# A nanobody against an ABM domain-containing protein from Micrococcales

The target is this ABM domain-containing protein: MPQPDVTVVRVVPQPGRTEAVLAVMREVVPIIHEEDGNLLYTVNVEANGDIWFVEKWASREHADRHGRESSVIPILVERTTHLMQGPPEIHSLVPVPIGGAKGAL

The starting nanobody, numbered sequentially along its chain, is: QVQLQESGGGLVQAGGSLRLSCAASERTDGMLSMGWFRQAPGREREFLAQILPKDGTKYYAESVKDRTTISRDNAKNTVYLEMNNLNADDTGIYFCAAIVYDPGSEYGYKYYWGQGTQVTVSS

Computed backbone of the complex, before any changes:
Amino acid sequence: MPQPDVTVVRVVPQPGRTEAVLAVMREVVPIIHEEDGNLLYTVNVEANGDIWFVEKWASREHADRHGRESSVIPILVERTTHLMQGPPEIHSLVPVPIGGAKGAL
Amino acid sequence: QVQLQESGGGLVQAGGSLRLSCAASERTDGMLSMGWFRQAPGREREFLAQILPKDGTKYYAESVKDRTTISRDNAKNTVYLEMNNLNADDTGIYFCAAIVYDPGSEYGYKYYWGQGTQVTVSS
């Protein structure tokens, strides 16, 4: 059985541009939720305006396919990279569920 | 791997103009964006302008759009930044950046940065 993938991504918007990035994400995240193997894709805002995505994919291959083939990648480049200070910080993680439902994403 | 080389920085008088160029080491079909950022000491890196090779679409930071032009020469794999009416707040290191499709990466694209060129605006 393939092991689920958990990916955590941090992006750093230009000062004052967090809401502009969120506006784009409101359009694209529902598309991502329909992608094969997406089990979770959440958007979280840190107090300083940085945005964190917490993602779960059915396998690492599903996560890799998202980066490789998703129709949203060109949209994100075109509409958000000019709102950012630099590249996303990406962490691919292996979940280690501990306990019942509360220990699993 | 794309290597980026900026040129055209230096000392400029207030009210003057800068014209920077950035040459990419190779043409790549996966080039999604080329653009410019700058950074003054102690400040966050600031987006200035971006051009998309696919169709020539351009984006500018609101703070500089009235006095800034980005352009691209496809034959030379080079982008240019022109900024007019400079003032002391424009002093900083100007970086060329390219965003390249990278199917081996987790997000499908990768940034490449030049080493930067210093622009200093004097009165």

Every structure and every change in binding described here comes from computer prediction, and none is a laboratory measurement.

## CDR3 and CDR2 across the target's strands and helices

What happens when the binder's CDR3 takes E106R and Y107L together? The modelled interface improves greatly, and this variant becomes the reference, the design that later edits build on and are compared with. The binder's R106 gives up the glutamate's salt bridge to target R60, leaving two positive charges close together, but hydrogen-bonds to target T7 and lies against T7, A63 and I90. L107 trades the tyrosine's contacts with target V9, Y41 and E55 for P88, while keeping I90. Leucine plausibly suits this nonpolar patch, though the two edits share the credit.

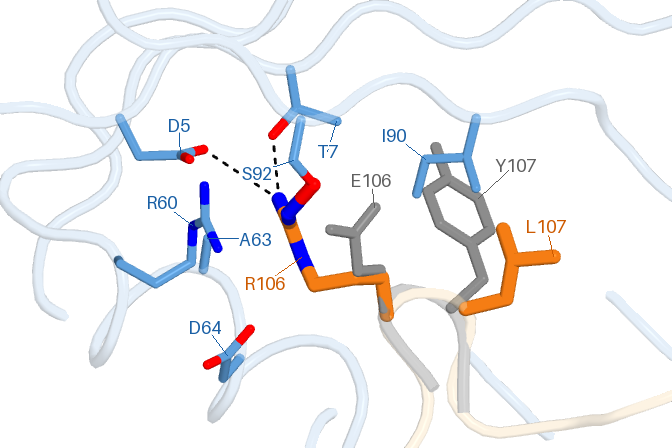
E106R and Y107L near target T7, R60, A63 and I90, with old side chains gray, new ones orange and target residues blue. Only one of the repeated predictions is pictured each time, with dashes for its possible hydrogen bonds; the text follows the consensus of the predictions, so the two can differ.

How do P103L and G108S, in the same loop, compare? The modelled interface deteriorates sharply. The binder's P103 rests against target R68, which leucine only grazes. S108 adds a hydrogen bond to the backbone of target G67, but the binder's R45 loses its backbone bond to target Q14. Proline and glycine both have unusual backbone preferences, so replacing them may reshape the loop.

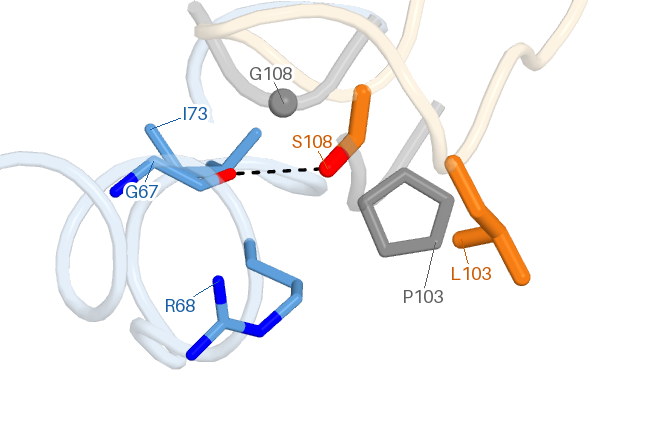
P103L and G108S beside target G67, R68 and I73.

What about L52V in CDR2 with Y111N in CDR3? The result is a large deterioration in the modelled interface. V52 still meets target E78, although the binder's Y59 loses its hold there. The tyrosine at 111 covers G86 and P87 in a target loop, whereas asparagine reaches only P87, probably offering too little flat surface.

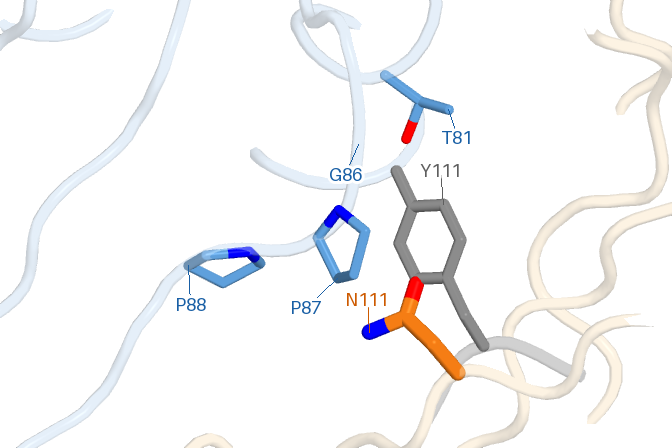
Y111N with target T81, G86, P87 and P88.

Can the binder accommodate Q50H in CDR2 along with R106W? The modelled interface deteriorates severely. In the reference, Q50 contacts target T81 and H82, and R106 bonds to target T7. The variant has no reliably predicted placement on the target, so there are no new contacts to explain the loss.

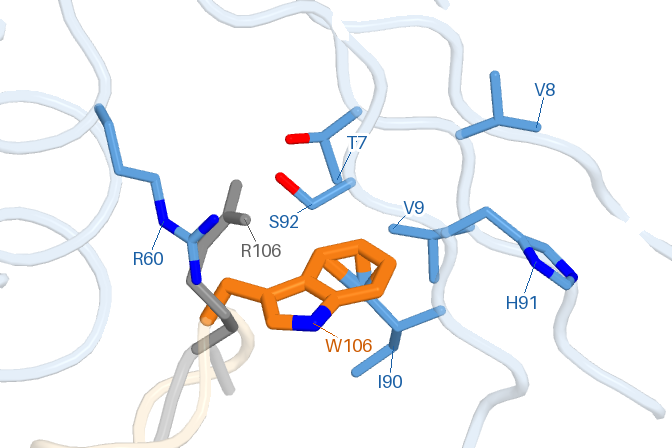
R106W with target T7, V9, R60, I90 and S92.

Where do the neighbouring CDR3 edits L107I and G108N lead? They leave the modelled interface much worse. I107 touches target P88 and I90, just as leucine does. N108 bonds to the backbone of target G67 and R68, where glycine makes little contact, but the binder's Y101 loses its own bond to R68. A side chain at 108 may displace its neighbours.

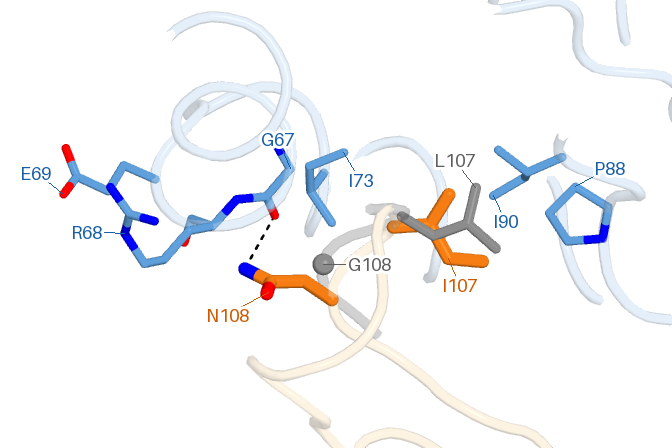
L107I and G108N near target G67, R68, P88 and I90.

## The surface around target E78, T81 and P87

Suppose CDR2 receives L52M and Y59H? The modelled interface improves, and this variant is the new reference. M52 lies against target E78 as leucine does. H59 keeps the tyrosine's packing on target E78 and H82 without its hydrogen bond to E78, while the binder's F47 gains a backbone bond to target Q14. With such mixed changes, the contacts do not settle which edit helps.

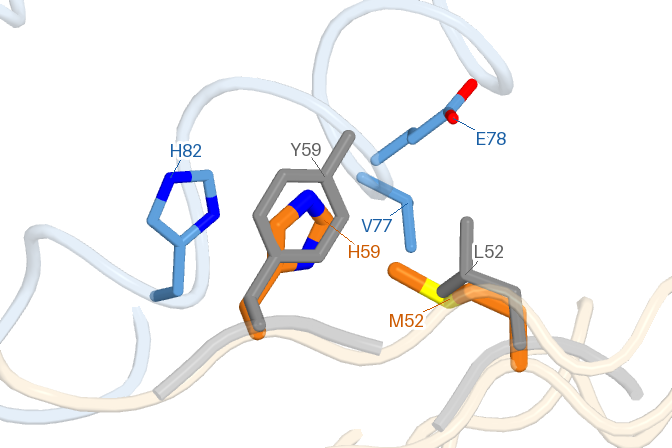
L52M and Y59H facing target V77, E78 and H82.

What does Y111T do by itself? The modelled interface deteriorates greatly. Threonine makes no lasting contact where tyrosine covers target G86 and P87, and the binder's F37 also leaves target Q85. Aromatic rings stack well against proline and the exposed backbone of glycine, which a short side chain probably cannot reach.

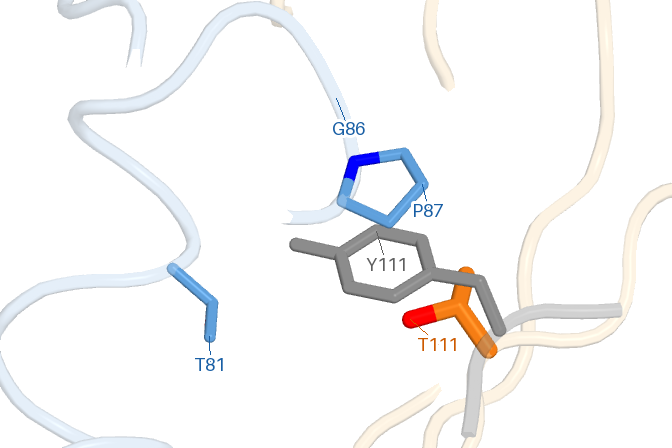
Y111T opposite target T81, G86 and P87.

And Y111W at the same position? Here the modelled interface improves, so tryptophan is carried forward in the reference. W111 keeps target G86 and P87 and extends to T81, while the binder's Q50 regains a hydrogen bond to target H82. The larger ring system appears to span the gap between the target's loop and helix.

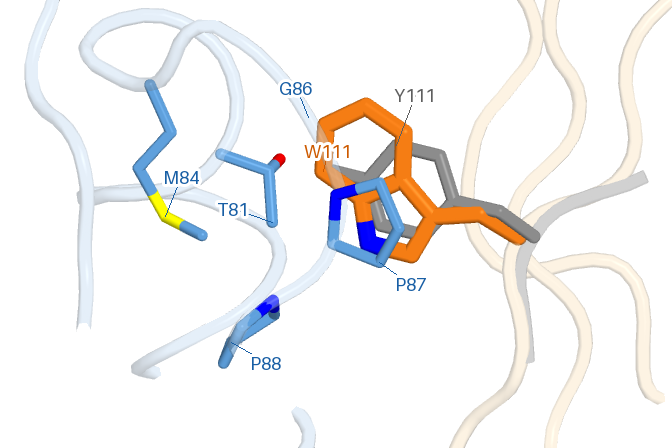
Y111W among target T81, M84, G86, P87 and P88.

How does the binder fare with Q50V and R106K? Its modelled interface deteriorates. Valine cannot make the glutamine's hydrogen bonds to target T81 and H82. By now the reference's R106 forms salt bridges with target D5 and D64 and bonds to T7 and S92. Lysine keeps D5 and T7 but loses D64, S92 and the packing on A63 and I90. Either edit could be responsible.

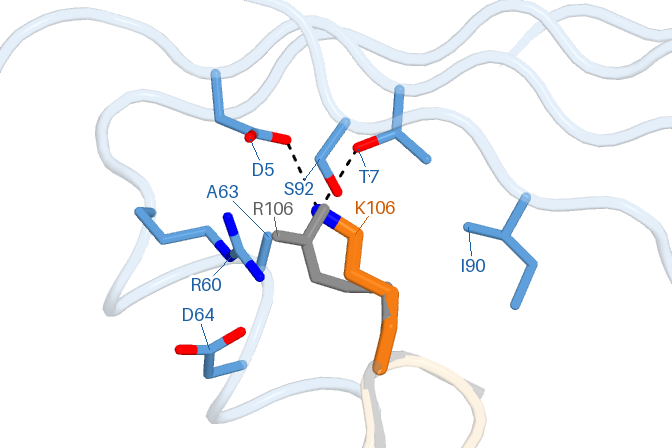
R106K with target D5, T7, D64, I90 and S92.

## Along the CDR3 loop

Do P103Y and S105N make a difference? The modelled interface is essentially unchanged, and the reference stands. Y103 takes over the proline's packing on target R68, while N105, like serine, stays at the fringe near target G67. Proline is thus not essential at 103, which suggests that the earlier loss comes from leucine in particular or from G108S.

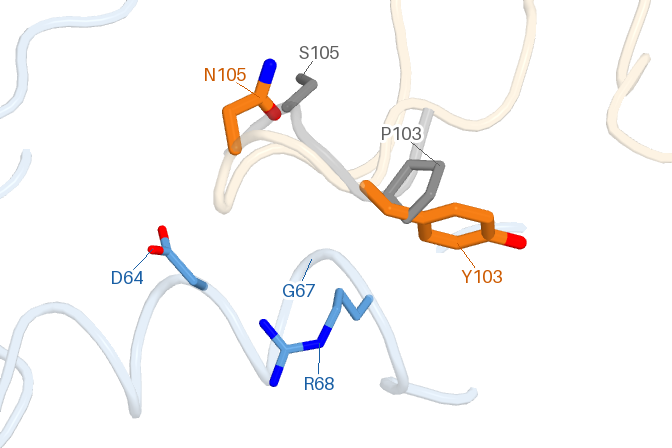
P103Y and S105N beside target D64, G67 and R68.

What follows from H59Y in CDR2 combined with R106P? The modelled interface holds about level, so neither edit is kept. Y59 restores the hydrogen bond to target E78. P106 drops all the arginine's salt bridges and hydrogen bonds, yet still sits against target A63 and I90 and no longer puts a positive charge beside R60. That packing may matter more than the charge, unless Y59 is masking a loss.

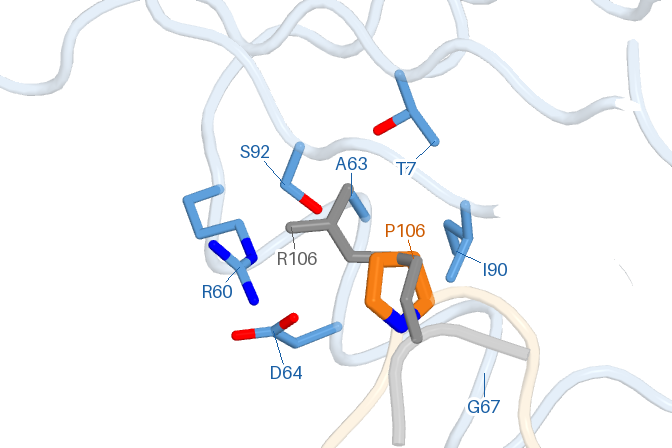
R106P near target R60, A63, D64 and I90.

What if L107Y and W111Y put both starting tyrosines back? A steep deterioration of the modelled interface follows. Y107 touches target V9 and I90 but misses P88. Y111 no longer reaches target T81, and the binder's W113 loses target P87. Both edits therefore loosen contact around the target's two adjacent prolines.

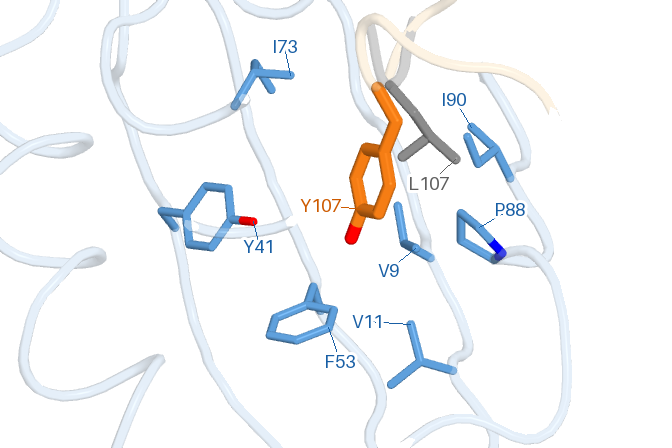
L107Y among target V9, Y41, P88 and I90.

How does W111Y behave when paired instead with T28N in CDR1? The modelled interface deteriorates, though less steeply. Neither residue at binder position 28 holds a contact, so the likely cause is Y111 giving up target T81, along with the lost bond from binder Q50 to target H82. The larger loss in the previous variant then suggests that leucine at 107 has value of its own.

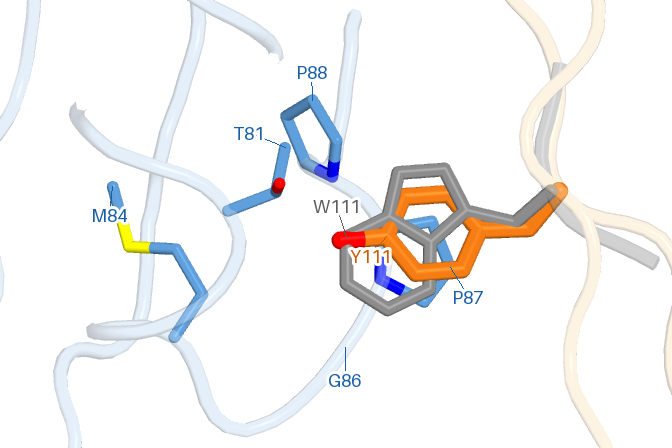
W111Y with target T81, G86 and P87.

## Facing the target's helices

Does it matter if the binder takes S33L in CDR1 and Y101Q in CDR3? The modelled interface hardly changes, and the reference stays. L33 settles against target V77 and T81, where serine only brushes V77. Q101 loses the tyrosine's bond to the backbone of target R68, and the binder's Q50 swaps T81 and H82 for the backbone of E78. Gains and losses may cancel.

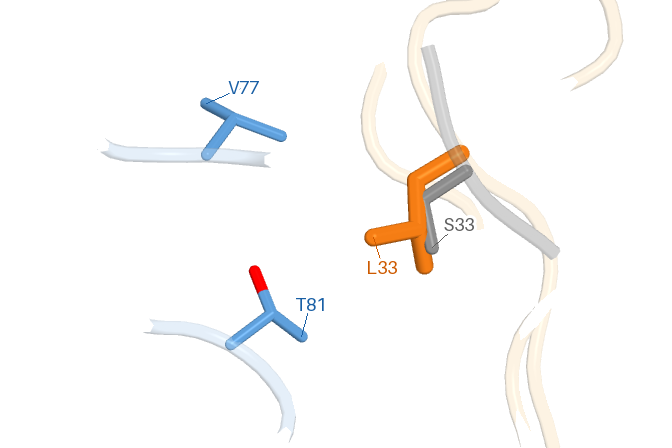
S33L next to target V77 and T81.

What comes of L32F in CDR1 with Y109V in CDR3? This pair makes the modelled interface deteriorate. Both binder positions still touch target V77, and F32 even adds P74. The contacts alone do not explain the result, although phenylalanine may crowd the site or valine may underfill it.

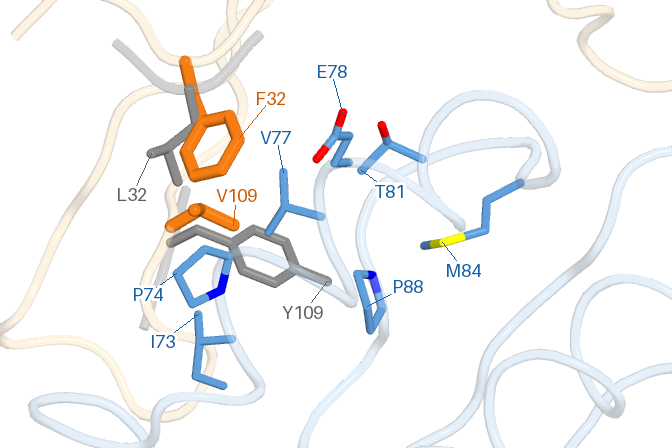
L32F and Y109V around target I73, P74, V77 and T81.

How is T57D in CDR2 received? The modelled interface stays much as it is, and the edit is not kept. Threonine scarcely reaches target E78, and aspartate brings a like charge close to it. Any repulsion seems mild, perhaps because water screens this edge of the site.

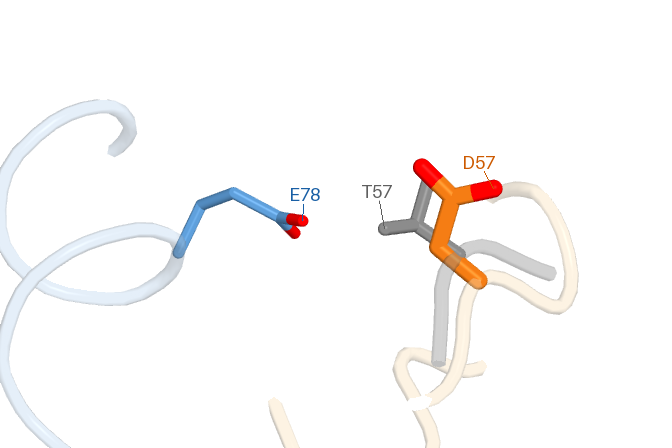
T57D near target E78.

What does Y109I do alone? It leaves the modelled interface about the same, so the reference keeps tyrosine. Isoleucine also rests on target V77, suggesting that binder position 109 needs nonpolar bulk but no ring. The earlier loss may therefore lie with F32 or with valine's smaller size.

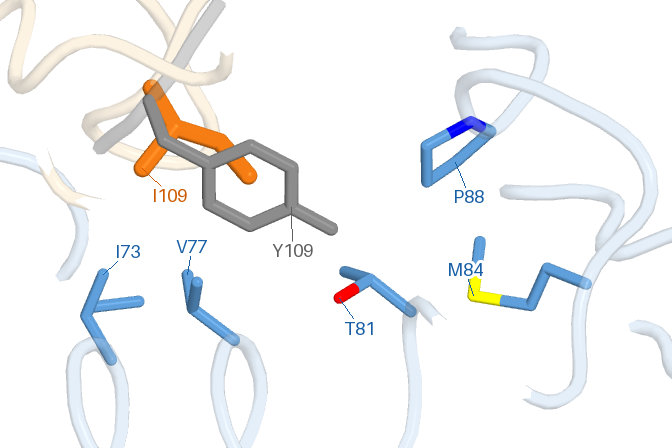
Y109I with target I73, V77, T81 and P88.

And what of S33D in CDR1? With this edit the modelled interface deteriorates. Aspartate adds a hydrogen bond to target T81 that serine lacks, but it places a charge near nonpolar V77, where leucine appears to be tolerated. Stripping water from that charge may cost more than the bond returns.

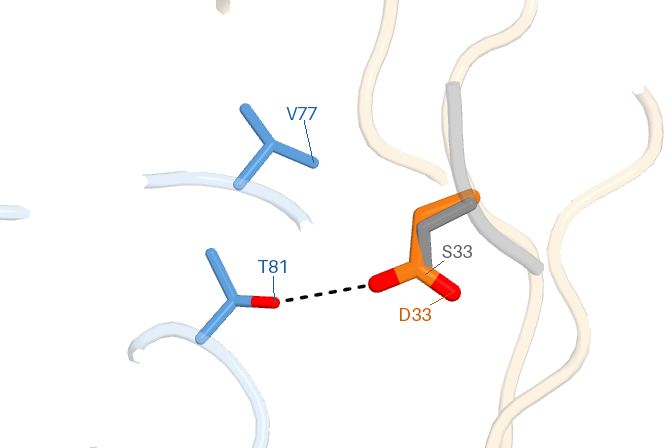
S33D beside target V77 and T81.

What happens with asparagine at two CDR3 positions, R106N and G108N? The modelled interface deteriorates heavily. Of the arginine's target partners, N106 keeps only I90. N108 again bonds to the backbone of target G67 and R68, while the binder's I99, P103 and W113 lose their packing on target V77, R68 and P87. Every variant that replaces G108 fares far worse, which points to the glycine, though none changes it alone.

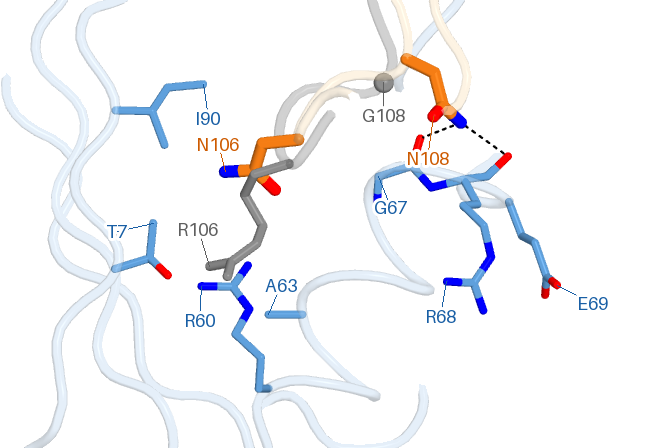
R106N and G108N near target A63, G67, R68 and I90.

## What this target asks of a binder

The best design overall carries L52M, Y59H, E106R, Y107L and Y111W. Its interface is confidently predicted and far better than the starting one in the model.

Its sequence is: QVQLQESGGGLVQAGGSLRLSCAASERTDGMLSMGWFRQAPGREREFLAQIMPKDGTKHYAESVKDRTTISRDNAKNTVYLEMNNLNADDTGIYFCAAIVYDPGSRLGYKWYWGQGTQVTVSS

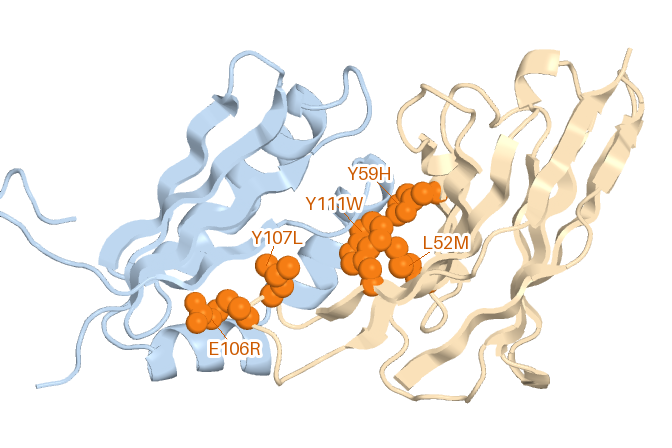
The final complex, with the target pale blue, the binder pale orange and side chains that differ from the start as orange spheres.

The predictions most clearly favor a large aromatic side chain at binder position 111, ideally tryptophan, covering target T81, G86 and P87. They also favor leucine at 107 against target P88 and I90, and probably glycine at 108. At 106 they favor arginine, which reaches target D5, T7, D64 and S92, although proline resting on A63 and I90 does about as well when paired with Y59.

Around this core, the favored design keeps nonpolar L32, I99 and Y109 on target V77, with isoleucine an alternative at 109. Its Q50 hydrogen-bonds to target T81 and H82, M52 and H59 lie on E78, and framework residues F37, E44, R45 and F47 hold target Q85 and Q14.

The predictions argue against small polar residues at 111 and aspartate at 33 and, less certainly, against replacing G108 or Q50 or returning tyrosine to 107. An added hydrogen bond is a poor guide here, since several variants gain one and still deteriorate, while keeping the target's nonpolar patches covered appears to count for more.